A nanobody against a Nudix hydrolase domain protein from Coemansia

The target was a Nudix hydrolase domain-containing protein from the fungus Coemansia, and the sequence used may represent a single domain of it.

Target sequence: MLYPANELLFSAGAVVFDKARKQVLTIVSTDELRGIEEVMFPKGRIEKGESPEDAAVREVREETGARCNLWPGLMALETRYNAKVLKTKVMYWYAATLVEMGDQQLDKNEKLTIRWVDVDNADSVLSFEEDRELLRVCLCTAAANTEDTSSA

Starting nanobody (VHH): EVQLVESGGGLVQPGGSLRLSCAASGSTFSRYLNAWYRQAPGKGRELVAGIFPGGRTNYADSVKGRFTISRDNAKNTLYLQMNSLRPEDTAVYYCAFLPLRRLVEEPDDYWGQGTLVTVSS

Here is the predicted structure of the unmutated complex.
Amino acid sequence: MLYPANELLFSAGAVVFDKARKQVLTIVSTDELRGIEEVMFPKGRIEKGESPEDAAVREVREETGARCNLWPGLMALETRYNAKVLKTKVMYWYAATLVEMGDQQLDKNEKLTIRWVDVDNADSVLSFEEDRELLRVCLCTAAANTEDTSSA
Amino acid sequence: EVQLVESGGGLVQPGGSLRLSCAASGSTFSRYLNAWYRQAPGKGRELVAGIFPGGRTNYADSVKGRFTISRDNAKNTLYLQMNSLRPEDTAVYYCAFLPLRRLVEEPDDYWGQGTLVTVSS
Repeated sequence: MLYPANELLFSAGAVVFDKARKQVLTIVSTDELRGIEEVMFPKGRIEKGESPEDAAVREVREETGARCNLWPGLMALETRYNAKVLKTKVMYWYAATLVEMGDQQLDKNEKLTIRWVDVDNADSVLSFEEDRELLRVCLCTAAANTEDTSSA
Repeated sequence: EVQLVESGGGLVQPGGSLRLSCAASGSTFSRYLNAWYRQAPGKGRELVAGIFPGGRTNYADSVKGRFTISRDNAKNTLYLQMNSLRPEDTAVYYCAFLPLRRLVEEPDDYWGQGTLVTVSS
């Protein structure tokens, strides 16, 4: 099946682990008028001439202030068709390890805070099943890549 | 286009129970927060309970343990079971389907017309 390029929207994001791999970095969007809190992973649109990897790193830095190193390879590709505008969003998802925290670089209209979430509690904290599944994919990949590198 | 119709409101004694229903028509509802709001006379509208597409629920502190939100996707119907009702629960209750930032970029809010719940002896 072919998708004309003008029917596609591209985004990238990442699951960022702390150095100990005990916590993941999330963004929290709060709508005070609705009383709703959305806890999710950072992502955003891929810009012209930008690779998905560079976009994921940039969006993480902009939305959370974190500088991170991506793990090798794509963790997941997520697609979502929007029939209202007749476009398919294609989202590239990576895993990453935190290097250092800096300041968020949000647009004036964006009200996002950050929250480090314990991996063991993430299913109860993340607002969306897609993000819970993405975390599981990242954790399975981490386990496979360790290939018993311990001295055992 | 989503249309929402509430039912199940009425007069009930303190300590009693009511079950509100919200019949939805239109396309898919799995991309929205499904929620109940209420508005008492002279007050602003407040969230009572919400249920995310994956089934995760959120409740106002004032109703935790007494109210239960649920959804029957096959019937496109949202429910609010209200137990141990108190006079302060008296309000017009609204069903709402609200866009979520993660799932929908160009969202429209959908609201019902409301159903009155009166808790009085």

In the starting model, the site on the target combined nonpolar side chains (Ile36, Met40, Phe128) with acidic ones (Glu38, Glu78, Glu110, Asp131) and basic ones (Arg34, Arg80, Lys84, Lys89). The nanobody engaged it mainly through its CDR3 loop, with support from CDR1, CDR2 and the framework. Numbering runs sequentially along each chain and follows no antibody scheme.

All structures and binding outcomes described here came from computational prediction, not from measurement. At each step a script made substitutions in the incumbent, the best binder so far.

Step 1. Arg56→Lys in CDR2 and Glu106→Phe in CDR3 were together computed to be favorable, and both were carried forward. Arg56 had only grazed target Ser124, Leu126 and Arg132, and the lysine lay just as lightly against these and against Val125 and Ser127. Glu106 had brushed target Lys84 and Val85, whereas the phenylalanine found no lasting partner. Binder Glu105 also lost its salt bridge to target Lys89, so the contacts did not explain the gain.

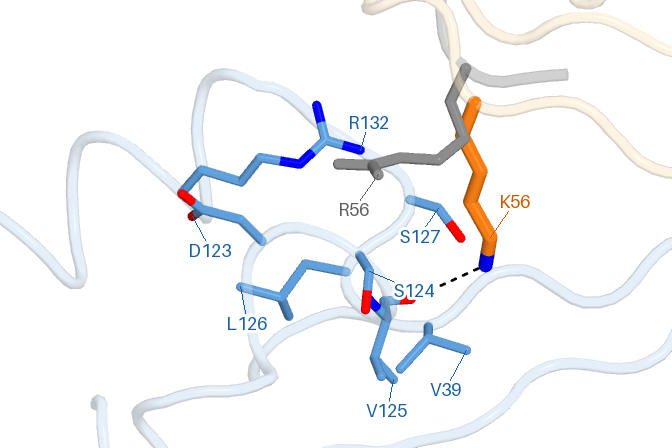
Binder Arg56→Lys, with the old side chain in gray, the new one in orange and target residues, including Ser124 to Ser127 and Arg132, in blue. These views use one predicted model apiece and draw its polar contacts as dashes; the text follows the consensus of the predictions, so the two can differ.

Step 2. Arg101→Ile in CDR3 was predicted to be tolerated, with binding about unchanged, and the incumbent stayed. The arginine had formed salt bridges with target Glu63 and Glu110 and rested against Met40 and Leu112. Isoleucine gave up the bridges but kept the backbone hydrogen bond to target Glu38 and lay against Glu38 and Met40, while binder Phe106 reached target Lys84. This suggested that the charge at position 101 was dispensable in this setting.

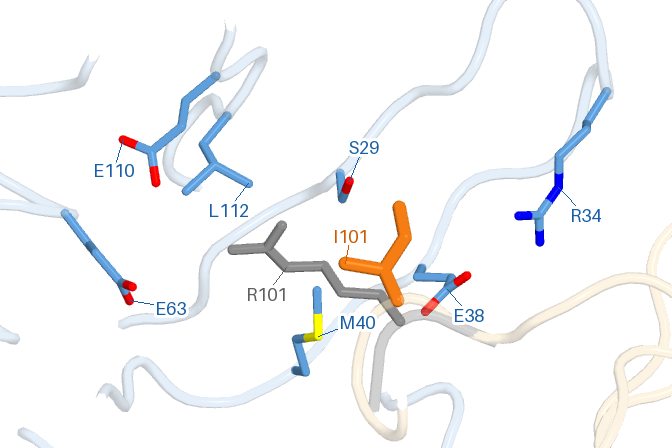
Binder Arg101→Ile beside target Glu38, Met40, Glu63, Glu110 and Leu112.

Step 3. With Phe52→His and Gly54→Glu, both in CDR2, computed binding went down sharply, and the pair was dropped. Phe52 had covered target Ile36, Ser127 and Phe128, while Gly54 had made no persistent contact. The variant could not be placed reliably, so its contacts were unknown. A smaller, more polar ring may have suited this largely nonpolar patch poorly, but replacing a flexible glycine with a charged residue could also have disturbed the loop.

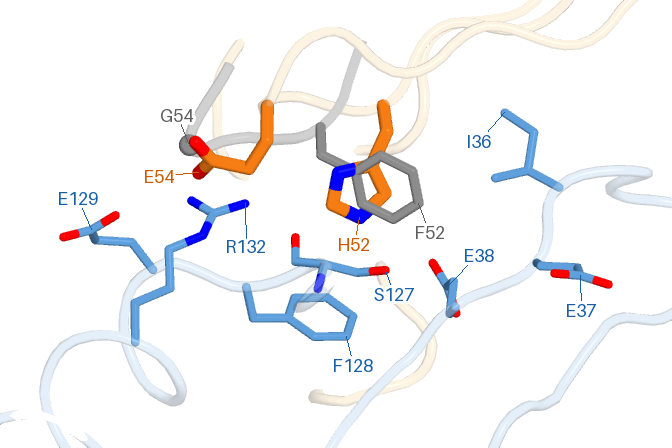
Binder Phe52→His and Gly54→Glu near target Ile36, Ser127, Phe128 and Glu129.

Step 4. Phe52→Tyr with Val104→Ala in CDR3 was predicted to diminish binding and was not kept. No trustworthy pose emerged. Val104 had bonded to target Asn82 through its backbone, which alanine could in principle still do. Tyrosine added a hydroxyl that may have been costly to bury near target Ile36 and Phe128, although the effects of the two substitutions could not be separated.

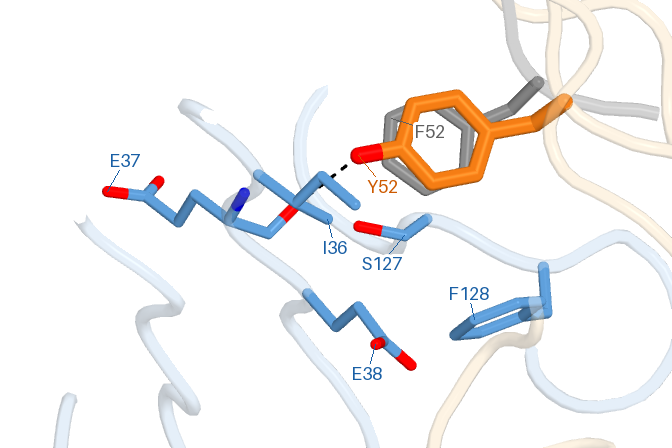
Binder Phe52→Tyr with target Ile36, Glu38, Ser127 and Phe128.

Step 5. Phe52→Val with Glu105→Asp in CDR3 was computed to be strongly unfavorable, leaving the incumbent in place. Glu105 had only skimmed target Tyr81 to Lys84, whereas Phe52 had been seated against the target. The variant's position was uncertain. Valine is nonpolar but may have been too short to span the surface that the ring had covered, and the shorter acid could have added to the loss.

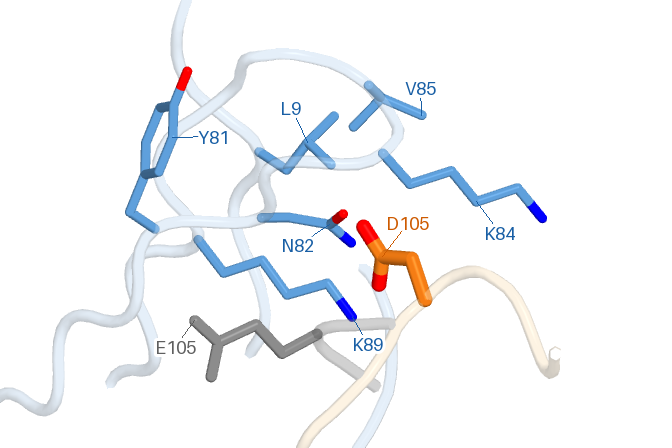
Binder Glu105→Asp, overlaid on the incumbent's pose, near target Tyr81, Asn82, Lys84 and Lys89.

Step 6. The CDR3 pair Leu98→Gln and Arg102→Ser was predicted to be severely damaging and was discarded. Leu98 had leaned on target Arg34. Arg102 had lain across target Met40 and Phe128 while forming salt bridges with Glu78 and Asp131. The prediction gave no dependable arrangement, but serine has neither the length nor the charge for that double role, which offered a likely cause alongside the added polarity at position 98.

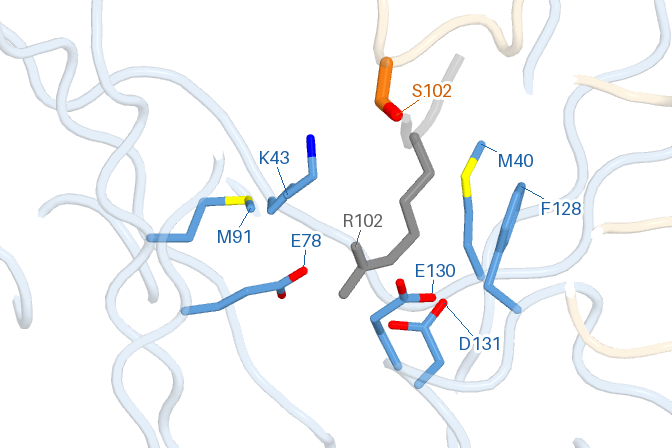
Binder Arg102→Ser, overlaid on the incumbent's pose, among target Met40, Glu78, Phe128 and Asp131.

Step 7. Phe52→Gln alone sent computed binding far down, and phenylalanine was retained. The complex was again poorly defined, but this time the loss belonged to position 52 alone. A flexible polar amide was presumably a poor replacement for a flat hydrophobic ring against target Ile36 and Phe128.

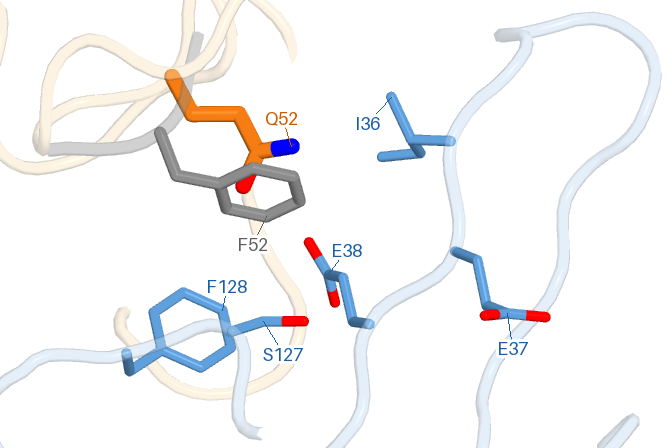
Binder Phe52→Gln facing target Ile36, Ser127 and Phe128.

Step 8. Arg102→Lys was computed to be unfavorable and was not adopted. Although the positive charge was preserved, the variant settled into no convincing pose. Arginine's longer reach and broad guanidinium group, which donates hydrogen bonds in several directions, may have been needed to engage target Glu78 and Asp131 together.

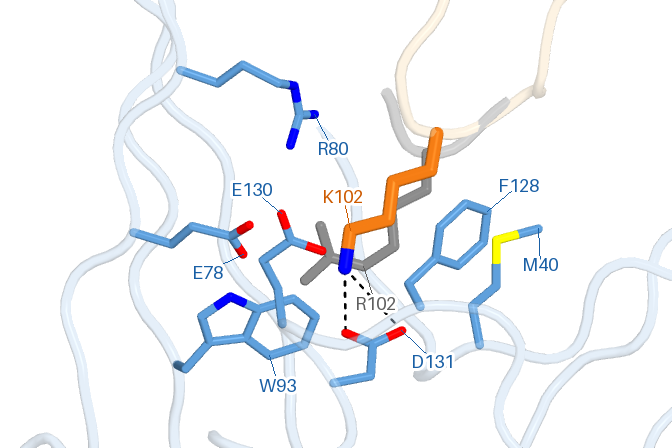
Binder Arg102→Lys amid target Met40, Glu78, Arg80, Phe128 and Asp131.

Step 9. Leu33→Phe in CDR1 and Leu103→Phe in CDR3 were predicted to boost binding greatly, and the variant became the incumbent. Position 33 touched target Ile36 both before and after. Leu103 had met only target Phe128, but the new ring extended to Arg80 and Glu130 as well. Binder Arg31 gained contact with target Arg80 and a salt bridge to Glu130. Target Ile36 acquired binder Leu98 as a neighbor in place of Leu47 and Asn58, and binder Pro99 lost its backbone hydrogen bond to target Arg34. Broader aromatic coverage at position 103 was a plausible source of the gain, though neither substitution was tested alone.

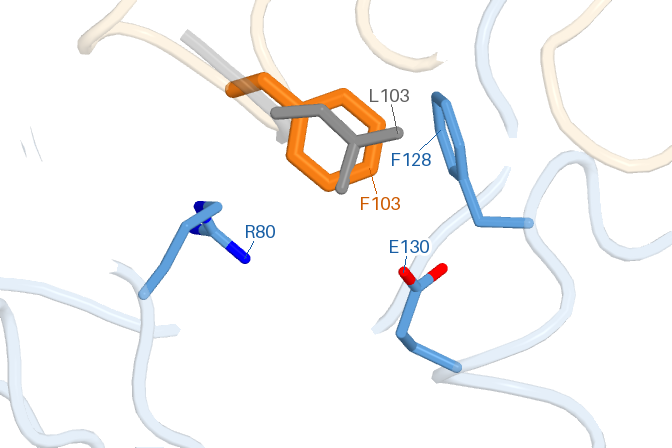
Binder Leu103→Phe with target Arg80, Phe128 and Glu130.

Step 10. Pro99→Ile and Asp108→Met, both in CDR3, were predicted to be highly damaging, and neither was kept. Pro99 had made only glancing contact with target Arg34 and Ile36, and isoleucine formed a backbone hydrogen bond to Arg34. Methionine forfeited the salt bridge from Asp108 to target Lys84 and found no stable replacement. Binder Arg31 also lost touch with target Arg80 and Glu130. The missing charge pair, the removal of proline's restraint on the loop, or both could have been responsible.

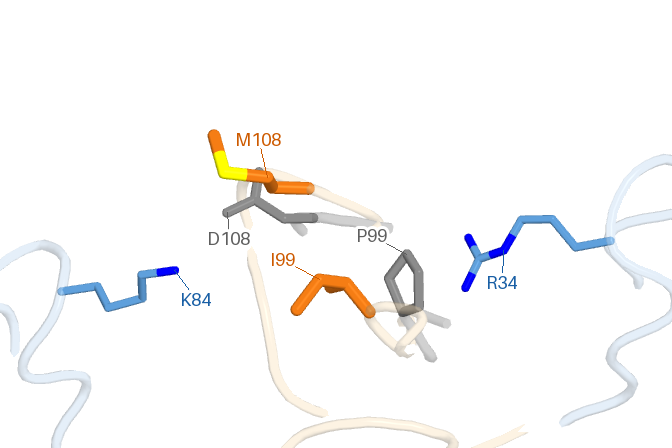
Binder Pro99→Ile and Asp108→Met near target Arg34 and Lys84.

Step 11. With Arg31→Phe in CDR1, computed binding went up, and the substitution joined the incumbent. Arg31 had formed a salt bridge with target Glu130, but it had also pressed its positive charge close to target Arg80. Phenylalanine kept the contact with Arg80, and binder Phe106 gained one with target Asn82. Relief of the repulsion apparently outweighed the lost bridge, in keeping with the ease with which aromatic rings lie against arginine.

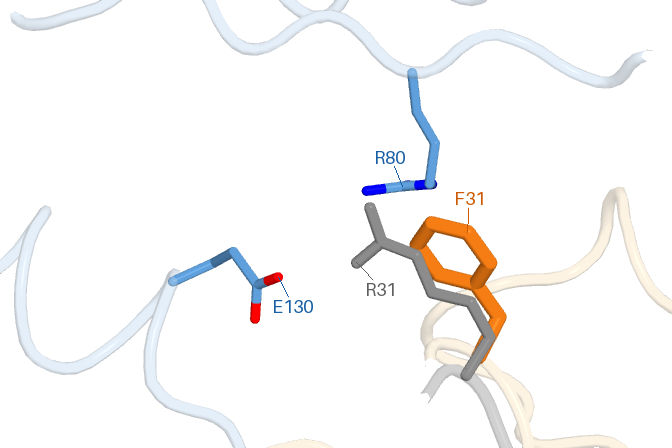
Binder Arg31→Phe beside target Arg80 and Glu130.

Step 12. Leu98→Thr with Arg101→Leu was predicted to diminish binding, so the incumbent stood. Threonine exchanged leucine's packing against target Arg34 and Ile36 for a hydrogen bond to Arg34. Leu101 held on to target Glu38 and Met40 but lost Leu112 and the bridges to Glu63 and Glu110. Binder Tyr37 lost its hydrogen bond to the backbone of target Arg34, and binder Glu105 its packing against target Arg80 and Asn82, although binder Phe52 and Pro99 gained contacts. The earlier tolerance of isoleucine at position 101 pointed tentatively to position 98 as the cause.

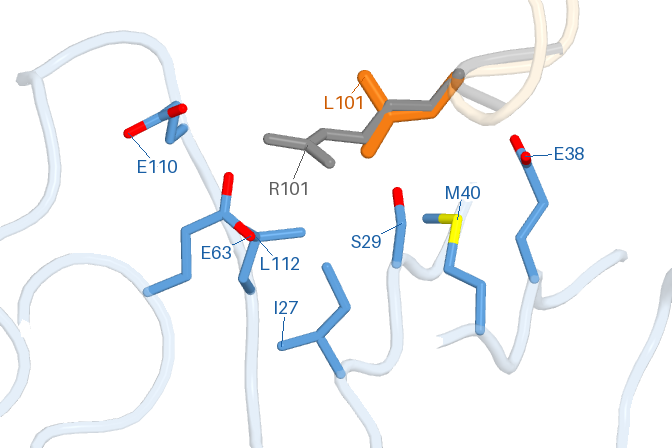
Binder Arg101→Leu with target Glu38, Met40, Glu63, Glu110 and Leu112.

Step 13. Arg101→Leu combined with Arg102→Phe was computed to be very unfavorable and was set aside. The modelled placement was too uncertain to yield contacts. The pair removed the charges that had met target Glu63, Glu110, Glu78 and Asp131. A ring at position 102 might have suited target Met40 and Phe128, but it could not form salt bridges, which probably accounted for part of the loss.

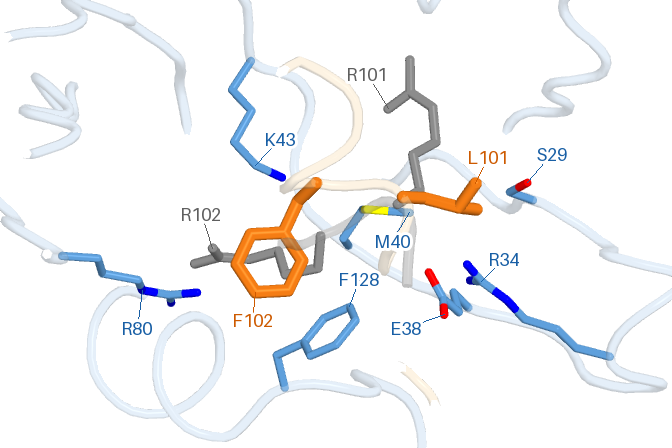
Binder Arg101→Leu and Arg102→Phe near target Glu38, Met40, Lys43, Arg80 and Phe128.

Step 14. Computed binding fell steeply with Pro99→Asp and Arg101→Trp, and the incumbent was unchanged. Aspartate gained a backbone hydrogen bond to target Arg34 and a salt bridge to Lys84. Tryptophan kept the backbone bond to target Glu38 and lay against Ser29 and Met40, without the arginine's bridges. Among other shifts, binder Leu47 left target Gly35, and binder Glu105 paired with target Arg45. These mixed changes did not readily explain so large a fall. As in step 10, the loop may have depended on its proline, or the indole may have been too bulky.

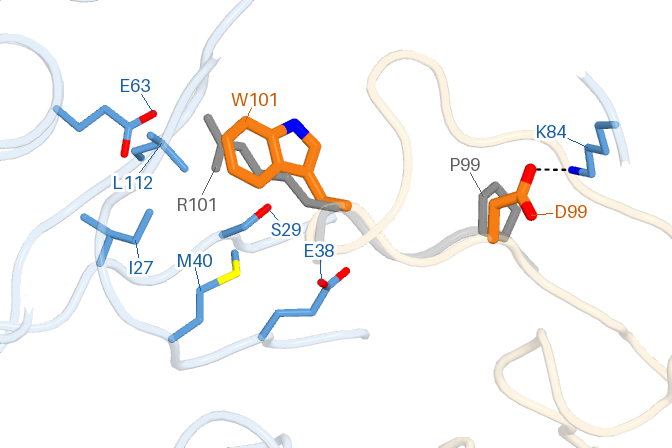
Binder Pro99→Asp and Arg101→Trp among target Ser29, Glu38, Met40 and Lys84.

Step 15. Leu98→Pro and Leu100→Val in CDR3 were predicted to diminish binding greatly and were not carried forward. Leu98 had rested on target Arg34 and Ile36, and binder Leu100 on target Glu38 and Phe128. No reliable complex was obtained. Both replacements shortened a nonpolar side chain, and proline might also have bent the loop away from its binding shape.

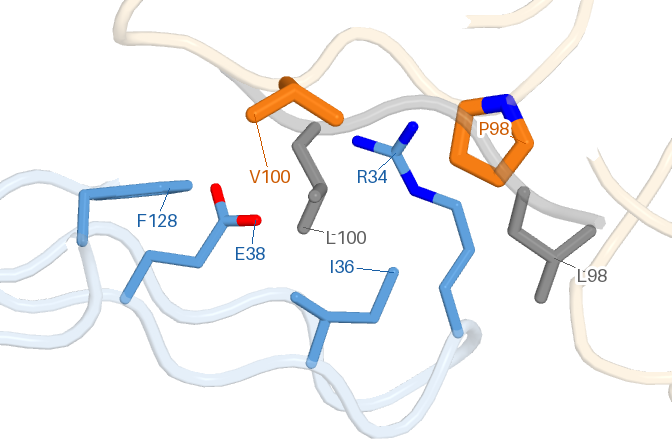
Binder Leu98→Pro and Leu100→Val with target Arg34, Ile36, Glu38 and Phe128.

Step 16. Phe31→Trp with Phe52→Trp was computed to be unfavorable, and both phenylalanines stayed. Trp31 touched target Tyr81 as well as Arg80. Trp52 met target Ile36, Glu38 and Phe128, where the incumbent's ring had met Ser127 and Phe128. Binder Arg102 gained contacts, but binder Lys56 lost a hydrogen bond to the backbone of target Val125 and came near the like charge of target Arg132, while binder Leu47 parted from target Gly35. The larger rings may have won their contacts by displacing their neighbors.

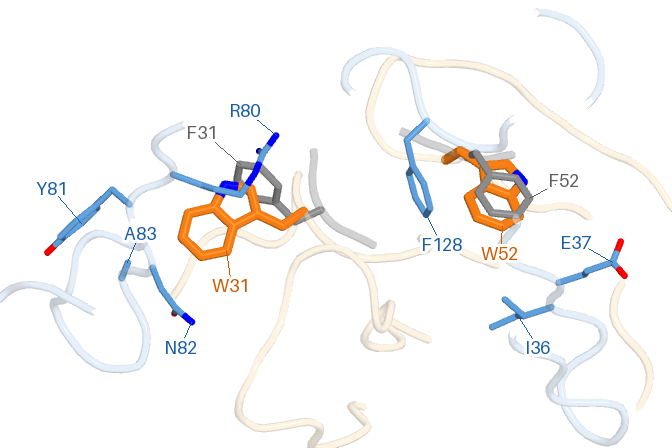
Binder Phe31→Trp and Phe52→Trp near target Ile36, Arg80, Tyr81 and Phe128.

The best design overall was the incumbent from step 11, carrying Arg31→Phe, Leu33→Phe, Arg56→Lys, Leu103→Phe and Glu106→Phe. Its predicted binding was far better than that of the starting nanobody, and its interface was modelled with confidence.

Final nanobody: EVQLVESGGGLVQPGGSLRLSCAASGSTFSFYFNAWYRQAPGKGRELVAGIFPGGKTNYADSVKGRFTISRDNAKNTLYLQMNSLRPEDTAVYYCAFLPLRRFVEFPDDYWGQGTLVTVSS

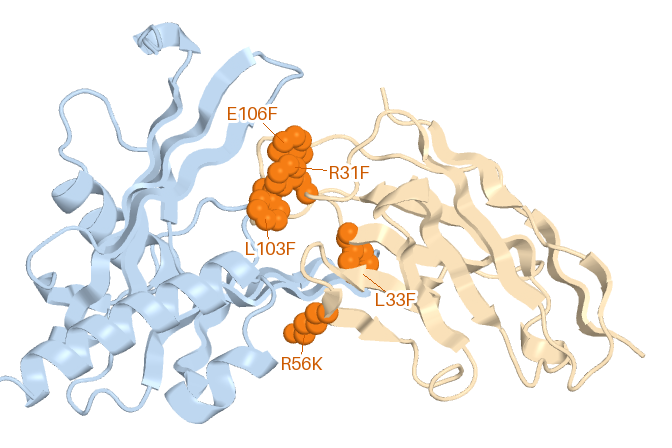
The whole final complex, with the target in pale blue, the binder in pale orange and the side chains that differ from the start as orange spheres.

The predictions favored a binder that surrounded target Phe128 with nonpolar side chains and paired with the nearby acids. The clearest preferences were for binder Phe52, against target Ser127 and Phe128, and binder Arg102, bridging target Glu78 and Asp131. Every variant that altered either fared worse, including a single substitution at each. Phenylalanine was preferred to arginine at binder position 31, beside target Arg80. Phenylalanines at binder positions 33 and 103 were favored as a pair, the first on target Ile36 and the second across target Arg80, Phe128 and Glu130.

On the weaker evidence of paired substitutions, the predictions also favored keeping binder Leu98 and Leu100 for packing, Pro99 perhaps for loop shape, and Asp108 opposite target Lys84. Binder position 101 accepted isoleucine, with its backbone bond to target Glu38 intact. The changes to avoid were polar, smaller or bulkier residues at binder position 52, replacement of Arg102 even by lysine, and a return to arginine at position 31. Added contacts alone did not assure better computed binding.